Scientist: How can a small protein grip a site that mixes greasy side chains, charged groups and exposed strand backbone? The target is a nuclear transport factor 2 family protein from Lachnoclostridium.

Target sequence: MLHTFIKDYYNTISFDRVEEWKEEALRDFFVRNAILFEYKDGIYHRKTIEEYVSEFTSLIKFHPECFEKGFQEKQVSVKIIENDIGMLVSSEYEKCYRISGKEIKEYGINNMSIVKEEGILKIACLIC

Starting 75-residue minibinder: MKIRIDRKRQKLLVDGKEISFYAEGFLSSSSPLHSGPVDAKIEGKRYHFKSGIDLILFLFDKLDTANEPSTVEIV

Predicted complex (target, then binder):
């Protein structure tokens, strides 16, 4: 259930060819009013899911050389806290892509607040 | 050749050897794919990059050795 949801999230953001990237498929993991916080340089930058997904699509479009051999975001670990009002997930990831033909392995953390919306798991907040 | 960038500790390692490195705008949780401008000090000299991708391209050019496939690990 929750482990399958996390696995499906990583599979959906990953692709072997740029033509397989589907914005709507990733958006469906989120509630409509979900909020993303991107943490960089000690500051949280708030984004809507539309902004986040649109930015990734733009990145693929303007730097296709980074993605022509695919893009993978893989789960390295997961920790789950579940209670009456929702689920908290901390998942370490490994991103794999290319810059100038050289393989990049980028590590980071996805922190997710997950809710059930009519029995369906959805991400309400993503901090990454 | 193996390049390792530790954003949190601001360390750059080339085949395990530490190179003097500091980069504003490319600190913890910043991805070169999503990075804005980066001001970096590398081996005592200051640089301004328009993006994290440009920083990575510069590192490849400056640190490139002729003989082996390169992998880069960003932590």
């Amino acid at each position: 259930m929750l482990h399958t949801f996390i696995k499906d999230y990583y599979n959906t953001i990953s692709f072997d060819r740029v033509e397989e990237w589907k914005e709507e498929a990733l958006r469906d993991f989120f509630v409509r009013n979900a909020i993303l916080f991107e943490y960089k340089d000690g500051i949280y930058h708030r984004k809507t899911i539309e902004e986040y997904v649109s930015e990734f699509t733009s990145l693929i479009k303007f730097h296709p050389e980074c993605f022509e051999k695919g893009f993978q975001e893989k789960q390295v670990s997961v920790k789950i806290i579940e209670n009456d009002i929702g689920m908290l997930v901390s998942s370490e990831y490994e991103k794999c892509y290319r810059i100038s033909g050289k393989e990049i392995k980028e590590y980071g953390i996805n922190n997710m607040s997950i809710v059930k919306e009519e029995g369906i798991l959805k991400i309400a907040c993503l901090i990454c | 050749m193996k390049i390792r960038i530790d954003r949190k500790r601001q360390k750059l390692l080339v085949d395990g050897k530490e190179i003097s490195f500091y980069a504003e705008g490319f600190l913890s949780s910043s991805s070169p794919l999503h990075s804005g401008p980066v001001d970096a000090k590398i081996e005592g000299k200051r640089y301004h990059f328009k993006s994290g991708i440009d920083l990575i391209l510069f590192l490849f050019d400056k640190l490139d050795t002729a003989n082996e496939p390169s992998t880069v690990e960003i932590v």

Colleague: Every structure and binding effect here comes from computation, not measurement. Each design mutates the template, meaning the best design so far.

Scientist: Binder I53 lies against target H63 and I99, while binder V72 pairs its backbone with target E103 and K105 and touches I104. Should I to L at position 53 with V to N at position 72 count as a predicted gain?

Colleague: No, a large predicted loss, with no reliable bound structure. Asparagine may suit the strand poorly, though either mutation could be responsible.

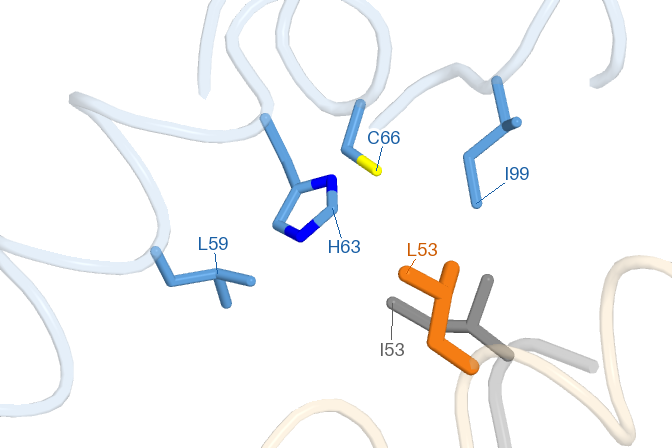
I to L at position 53 near target L59, H63, C66 and I99, with old side chains gray, new ones orange and target residues blue. These views use one predicted model apiece and draw its polar contacts as dashes; the text counts only contacts that most of the models share.

Scientist: Binder L33 nestles among target L59, C66, F67 and Y97, and binder G36 grazes target K40. Should I expect L to M at position 33 and G to A at position 36 to leave binding intact?

Colleague: Expect a change for the worse. Methionine retains only target L59, alanine makes no lasting contact, and binder S31 loses its hydrogen bond to target E106. Branched leucine may fill that patch better.

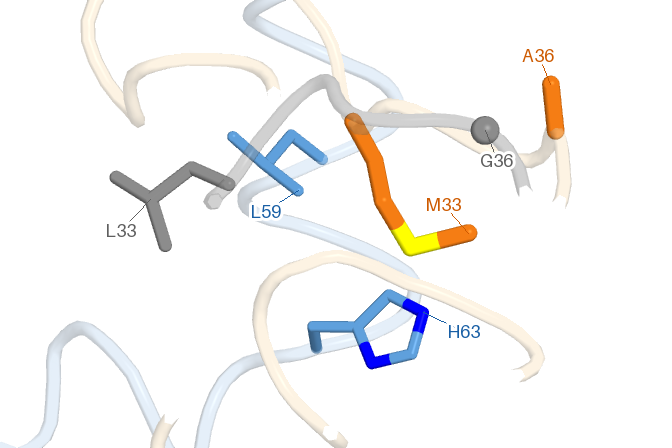
L to M at position 33 and G to A at position 36 near target L59 and H63, with the old binder overlaid on the new pose.

Scientist: Binder L57 touches target I99, and binder V72 touches target I104. How do L to V at position 57 and V to S at position 72 fare?

Colleague: Far worse in prediction, with no dependable placement. Both side chains shrink, plausibly uncovering the target's isoleucines.

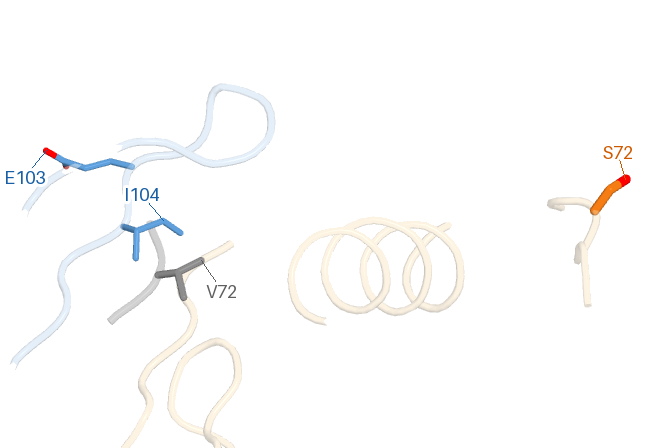
V to S at position 72, overlaid on the template's pose near target E103 and I104.

Scientist: Binder P32 only brushes target Y97, I99 and E106, and binder H34 brushes target E38 and K40. Do P to I at position 32 and H to K at position 34 weaken the modelled interaction?

Colleague: No, it tightens, and this becomes the template. Isoleucine rests against target E106 and hydrogen-bonds to it through the backbone, perhaps using the amide hydrogen proline lacks. Lysine forms a salt bridge with target E38 and touches L59. Binder G36 also gains a backbone bond to target D41. The mutations' shares cannot be separated.

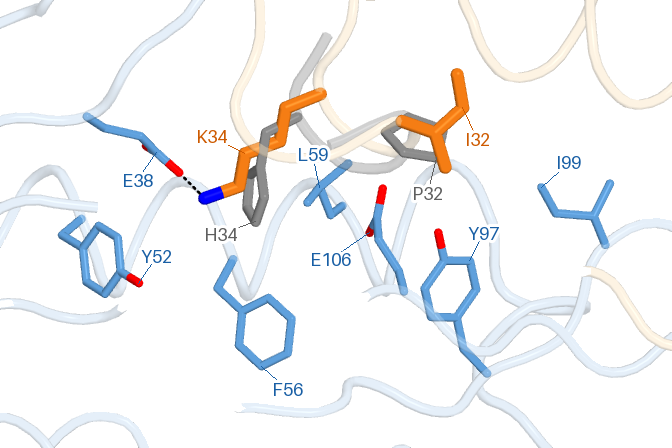
P to I at position 32 and H to K at position 34 near target E38, L59, Y97 and E106.

Scientist: Binder S28 pairs its backbone with target D41 and G42, and binder V72 pairs with the target strand. Any penalty from S to W at position 28 and V to R at position 72?

Colleague: Yes, a large predicted penalty. Tryptophan keeps the backbone bonds and reaches target Y39, but arginine loses hold, and binder I3 and I5 pair with target K105 instead of I74. Disrupted strand pairing seems the likelier cause.

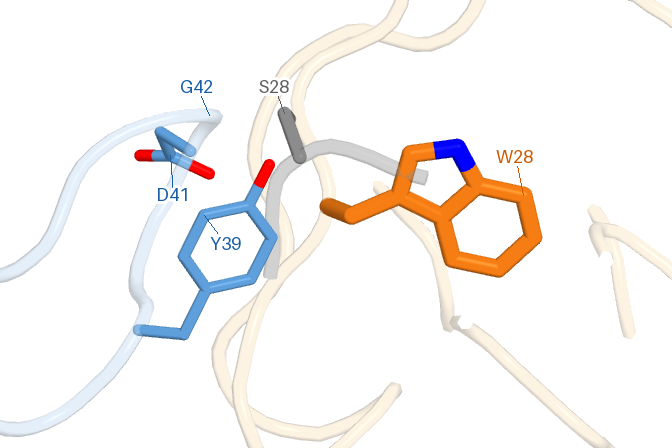
S to W at position 28 near target Y39, D41 and G42.

Scientist: Binder S29 hydrogen-bonds to the backbone of target D41, and binder G36 bonds to that residue through its own backbone. Are S to L at position 29 and G to K at position 36 likely to make the binder stickier?

Colleague: No, likely far less sticky, and the complex becomes uncertain. Leucine lacks serine's hydroxyl, and the loop may need glycine's flexibility.

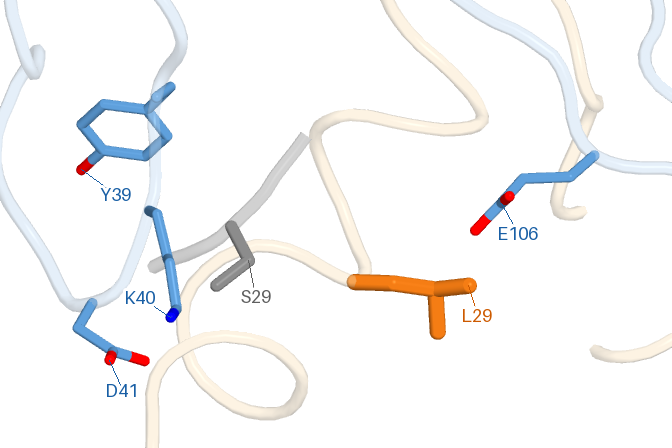
S to L at position 29, overlaid on the template's pose near target Y39, K40, D41 and E106.

Scientist: Binder L57 meets target I99, and binder D64 forms a salt bridge with target K102. Should L to E at position 57 with D to Y at position 64 be considered a gain?

Colleague: No, predicted binding falls sharply, leaving no trustworthy structure. Burying glutamate against isoleucine is probably costly, and tyrosine cannot form the salt bridge.

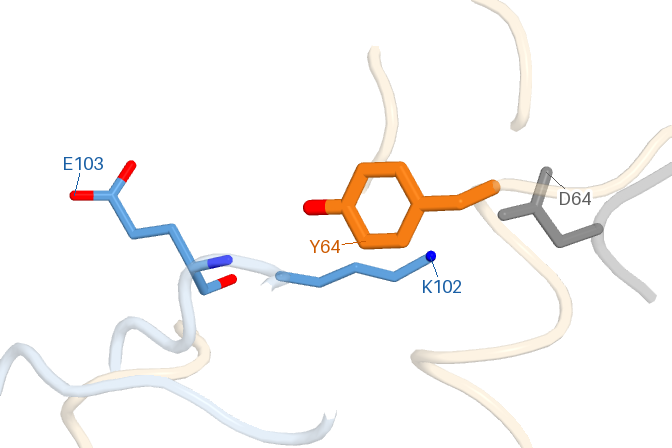
D to Y at position 64, overlaid on the template's pose near target K102 and E103.

Scientist: Binder S30 hydrogen-bonds to the backbone of target Y39, and binder K34 pairs with target E38. Should I expect S to G at position 30 and K to H at position 34 to change binding?

Colleague: Yes, for the worse in the prediction. Both residues make only glancing contacts, and neighboring bonds to target D41 and G42 disappear. The loop seems to depend on a connected polar network.

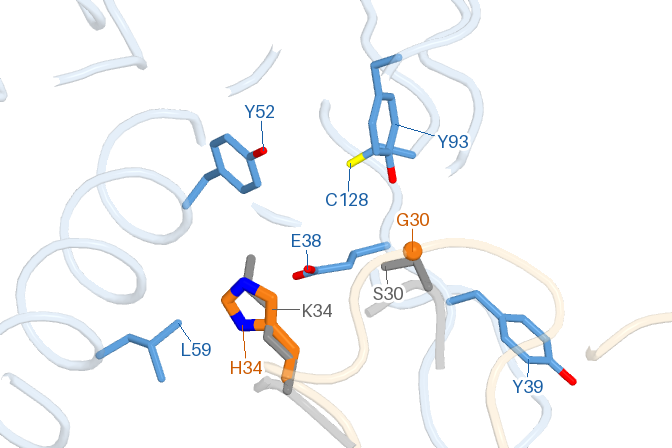
S to G at position 30 and K to H at position 34 near target E38, Y39, L59 and Y93.

Scientist: Binder S35 skims target D41, and binder V75 skims target Y107. How do S to Q at position 35 and V to I at position 75 compare with the template?

Colleague: About equally in prediction, so the template stays. Glutamine finds no regular partner, and isoleucine still skims Y107. Loop bonds to target D41 and G42 vanish, so the contacts don't fully explain the tie.

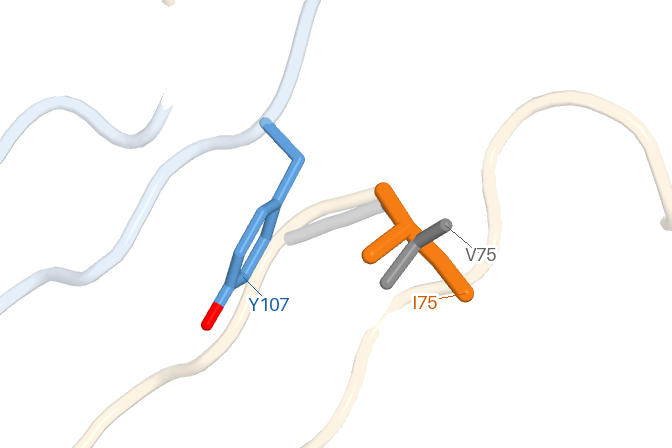
V to I at position 75 beside target Y107.

Scientist: Binder L27 grazes target Y39, while binder S28 bonds to target D41 and G42. Do L to W at position 27 and S to F at position 28 weaken the interaction?

Colleague: Yes, it is predicted to weaken. Neither ring makes firm contact, and binder positions 28, 30 and 36 lose backbone bonds. Tryptophan at 28 kept its bonds earlier, so bulk there alone is an incomplete explanation.

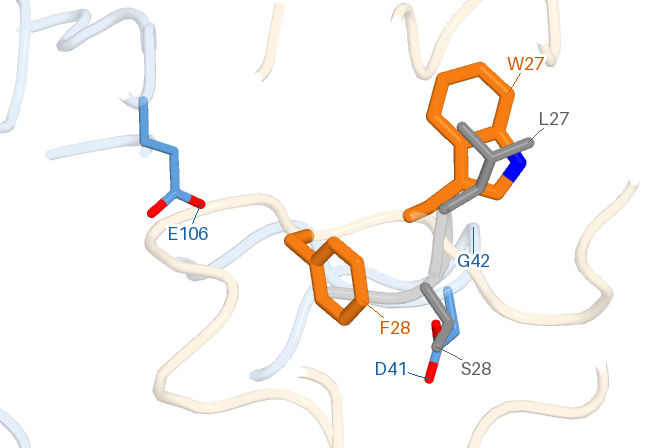
L to W at position 27 and S to F at position 28 near target D41, G42 and E106, with the old binder overlaid on the new pose.

Scientist: Binder L33 occupies the patch around target L59 and F67, and binder E73 leans on target Y107. Any penalty from L to D at position 33 and E to R at position 73?

Colleague: Yes, a heavy predicted penalty, without a credible bound arrangement. Aspartate would bring charge into greasy surroundings, though the charge reversal at 73 may contribute.

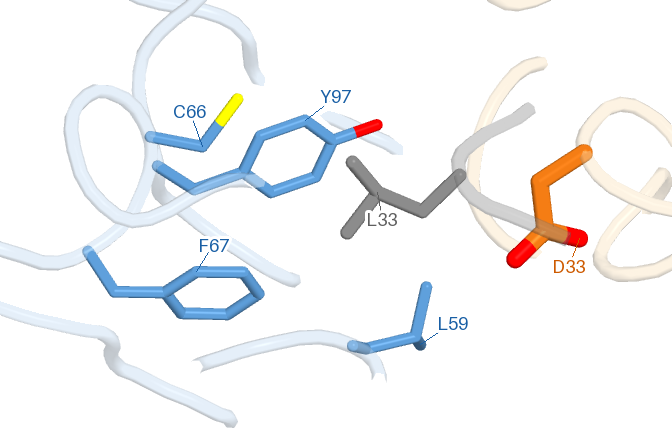
L to D at position 33, overlaid on the template's pose near target L59, C66, F67 and Y97.

Scientist: Binder L27 lightly meets target Y39, and binder D64 pairs with target K102. Are L to M at position 27 and D to A at position 64 likely to add stickiness?

Colleague: No, likely much less sticky, with no reliable docking. Alanine cannot pair with lysine, but either mutation might also disturb the binder's own loops.

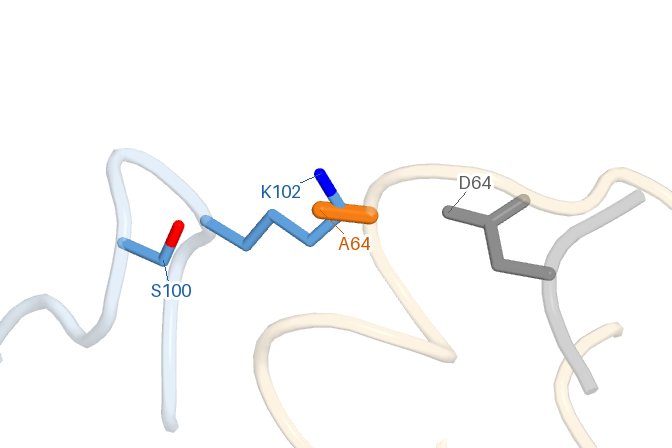
D to A at position 64, overlaid on the template's pose near target S100 and K102.

Scientist: Binder D39 has no consistent target partner, and binder S70 touches target K102. Should D to N at position 39 with S to V at position 70 be considered a gain?

Colleague: Yes, a large predicted gain, giving the new template. Valine keeps the K102 contact and adds backbone pairing with target E103, perhaps because it favors strands. Asparagine stays off the target but could help indirectly. Binder S30 gains a bond to target E38, and binder F60 reaches target S100. Binder D64 loses its salt bridge, so that pairing appears dispensable here.

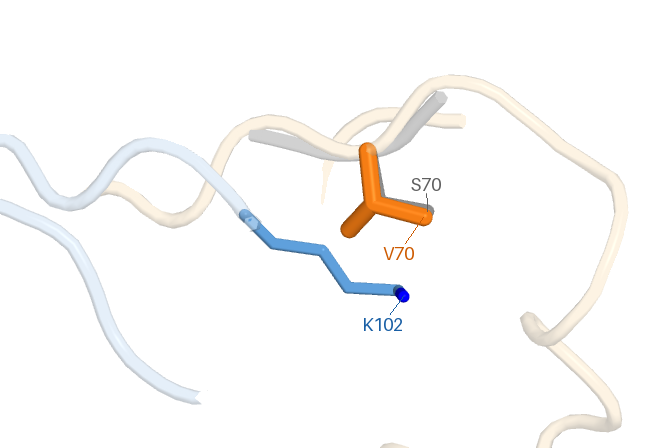
S to V at position 70 beside target K102.

Scientist: Binder L33 contacts target L59, F67 and Y97, and binder F60 covers target I99, S100 and K102. Should I expect L to T at position 33 and F to G at position 60 to preserve binding?

Colleague: Expect it to get far worse, with no convincing complex. Both mutations remove nonpolar surface that probably anchors the binder.

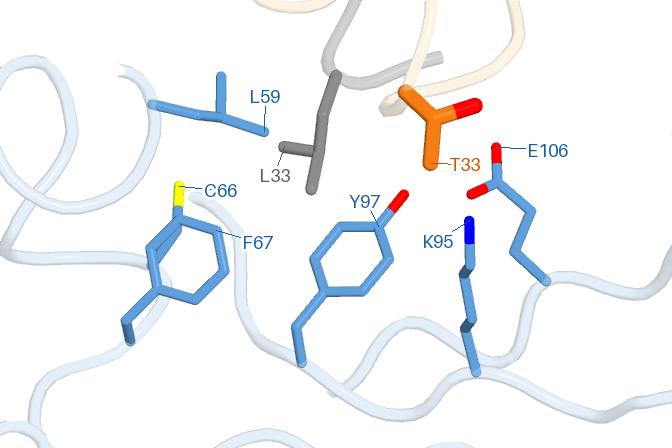
L to T at position 33, overlaid on the template's pose near target L59, C66, F67 and Y97.

Scientist: Binder S30 now bonds to target E38 and Y39, while binder K34 pairs with E38 but sits near the positive target K47. How do S to G at position 30 and K to H at position 34 fare on this template?

Colleague: Worse again in prediction. Histidine settles against target F56 and L59, but glycine only grazes target E106. The new packing apparently cannot replace the lost polar bonds.

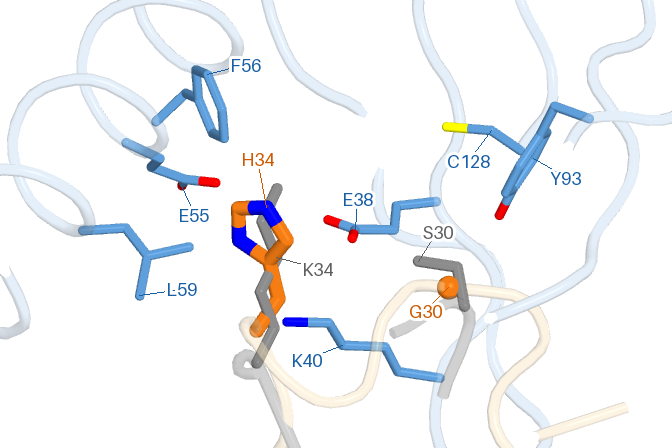
S to G at position 30 and K to H at position 34 near target E38, K40, F56 and L59.

Scientist: Binder F26 makes no persistent target contact, and binder V70 touches target K102 and pairs with E103. Do F to Y at position 26 and V to R at position 70 weaken the interaction?

Colleague: Yes, the modelled interaction weakens. Arginine keeps valine's contacts and tyrosine gains none, while binder T65 slips off target K102. Repulsion between arginine and that lysine is one possible reason.

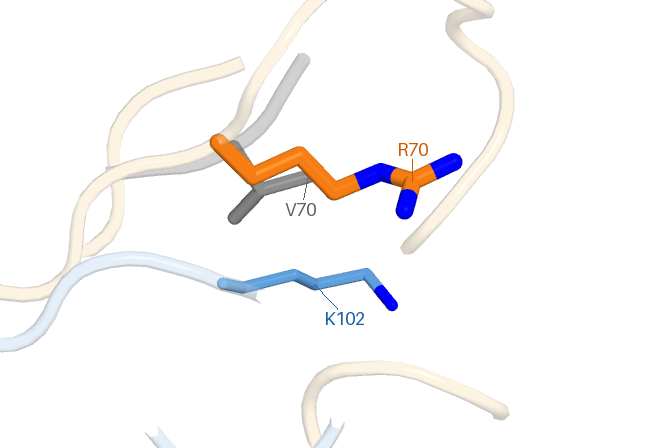
V to R at position 70 beside target K102.

Scientist: Binder F26 sits off the target, while binder F60 spans target I99, S100 and K102. Any penalty from F to H at position 26 and F to W at position 60?

Colleague: Yes, a severe predicted penalty, and the binding arrangement is unresolved. Tryptophan may be too large, or F26 may support the binder's fold.

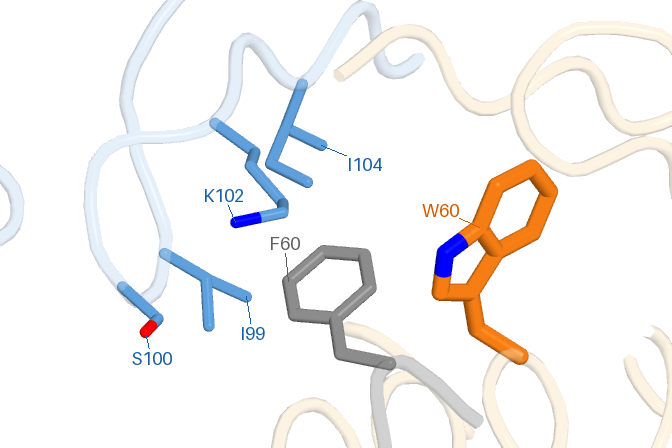
F to W at position 60, overlaid on the template's pose near target I99, S100, K102 and I104.

Scientist: Binder F60 has those same contacts, and binder E68 has no regular target partner. Are F to L at position 60 and E to K at position 68 likely to make the binder stickier?

Colleague: No, likely about unchanged, so the template stays. Leucine still touches target I99 and K102, and lysine's backbone bonds to K102, although binder I74 loses target I104. Leucine may be an adequate nonpolar substitute, or lysine may compensate.

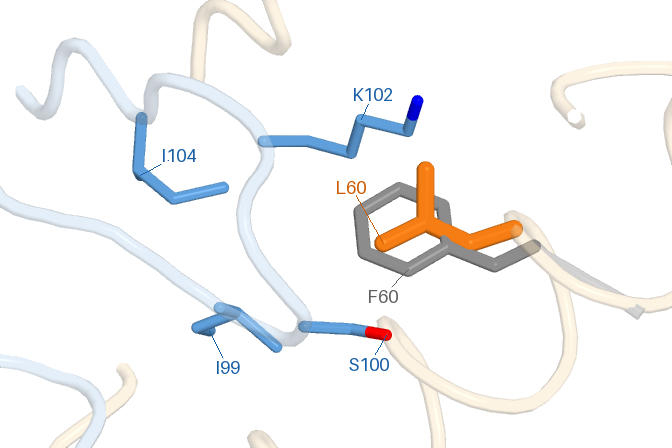
F to L at position 60 near target I99, S100, K102 and I104.

Scientist: Which design comes out best overall?

Colleague: The one carrying P to I at position 32, H to K at position 34, D to N at position 39 and S to V at position 70. It is predicted to bind far better than the start, with a confidently modelled interface.

Final sequence: MKIRIDRKRQKLLVDGKEISFYAEGFLSSSSILKSGPVNAKIEGKRYHFKSGIDLILFLFDKLDTANEPVTVEIV

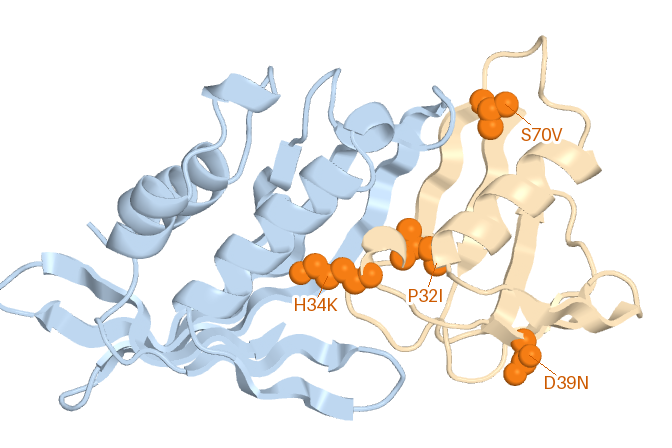
The final complex, with the target pale blue, the binder pale orange and mutated side chains as orange spheres.

Scientist: What does this target want from a binder?

Colleague: Mutations came in pairs, so individual preferences are inferences. In the binder's loop, the predictions favor leucine at 33 against target L59, F67 and Y97, flanked by isoleucine at 32 near target E106 and lysine at 34 for target E38. Serines at 28, 30 and 31 supply hydrogen bonds.

On the binder's helix, they favor nonpolar I53, I56 and L57 around target I99, with phenylalanine or perhaps leucine at 60. Along its strand, they favor V70, V72 and I74, pairing with target E103, K105 and Y107 and covering I104.

They disfavor polar or charged residues at 33 and 72, a shortened or charged side chain at 57, glycine or tryptophan at 60, arginine at 70, and giving up serine at 30 together with lysine at 34.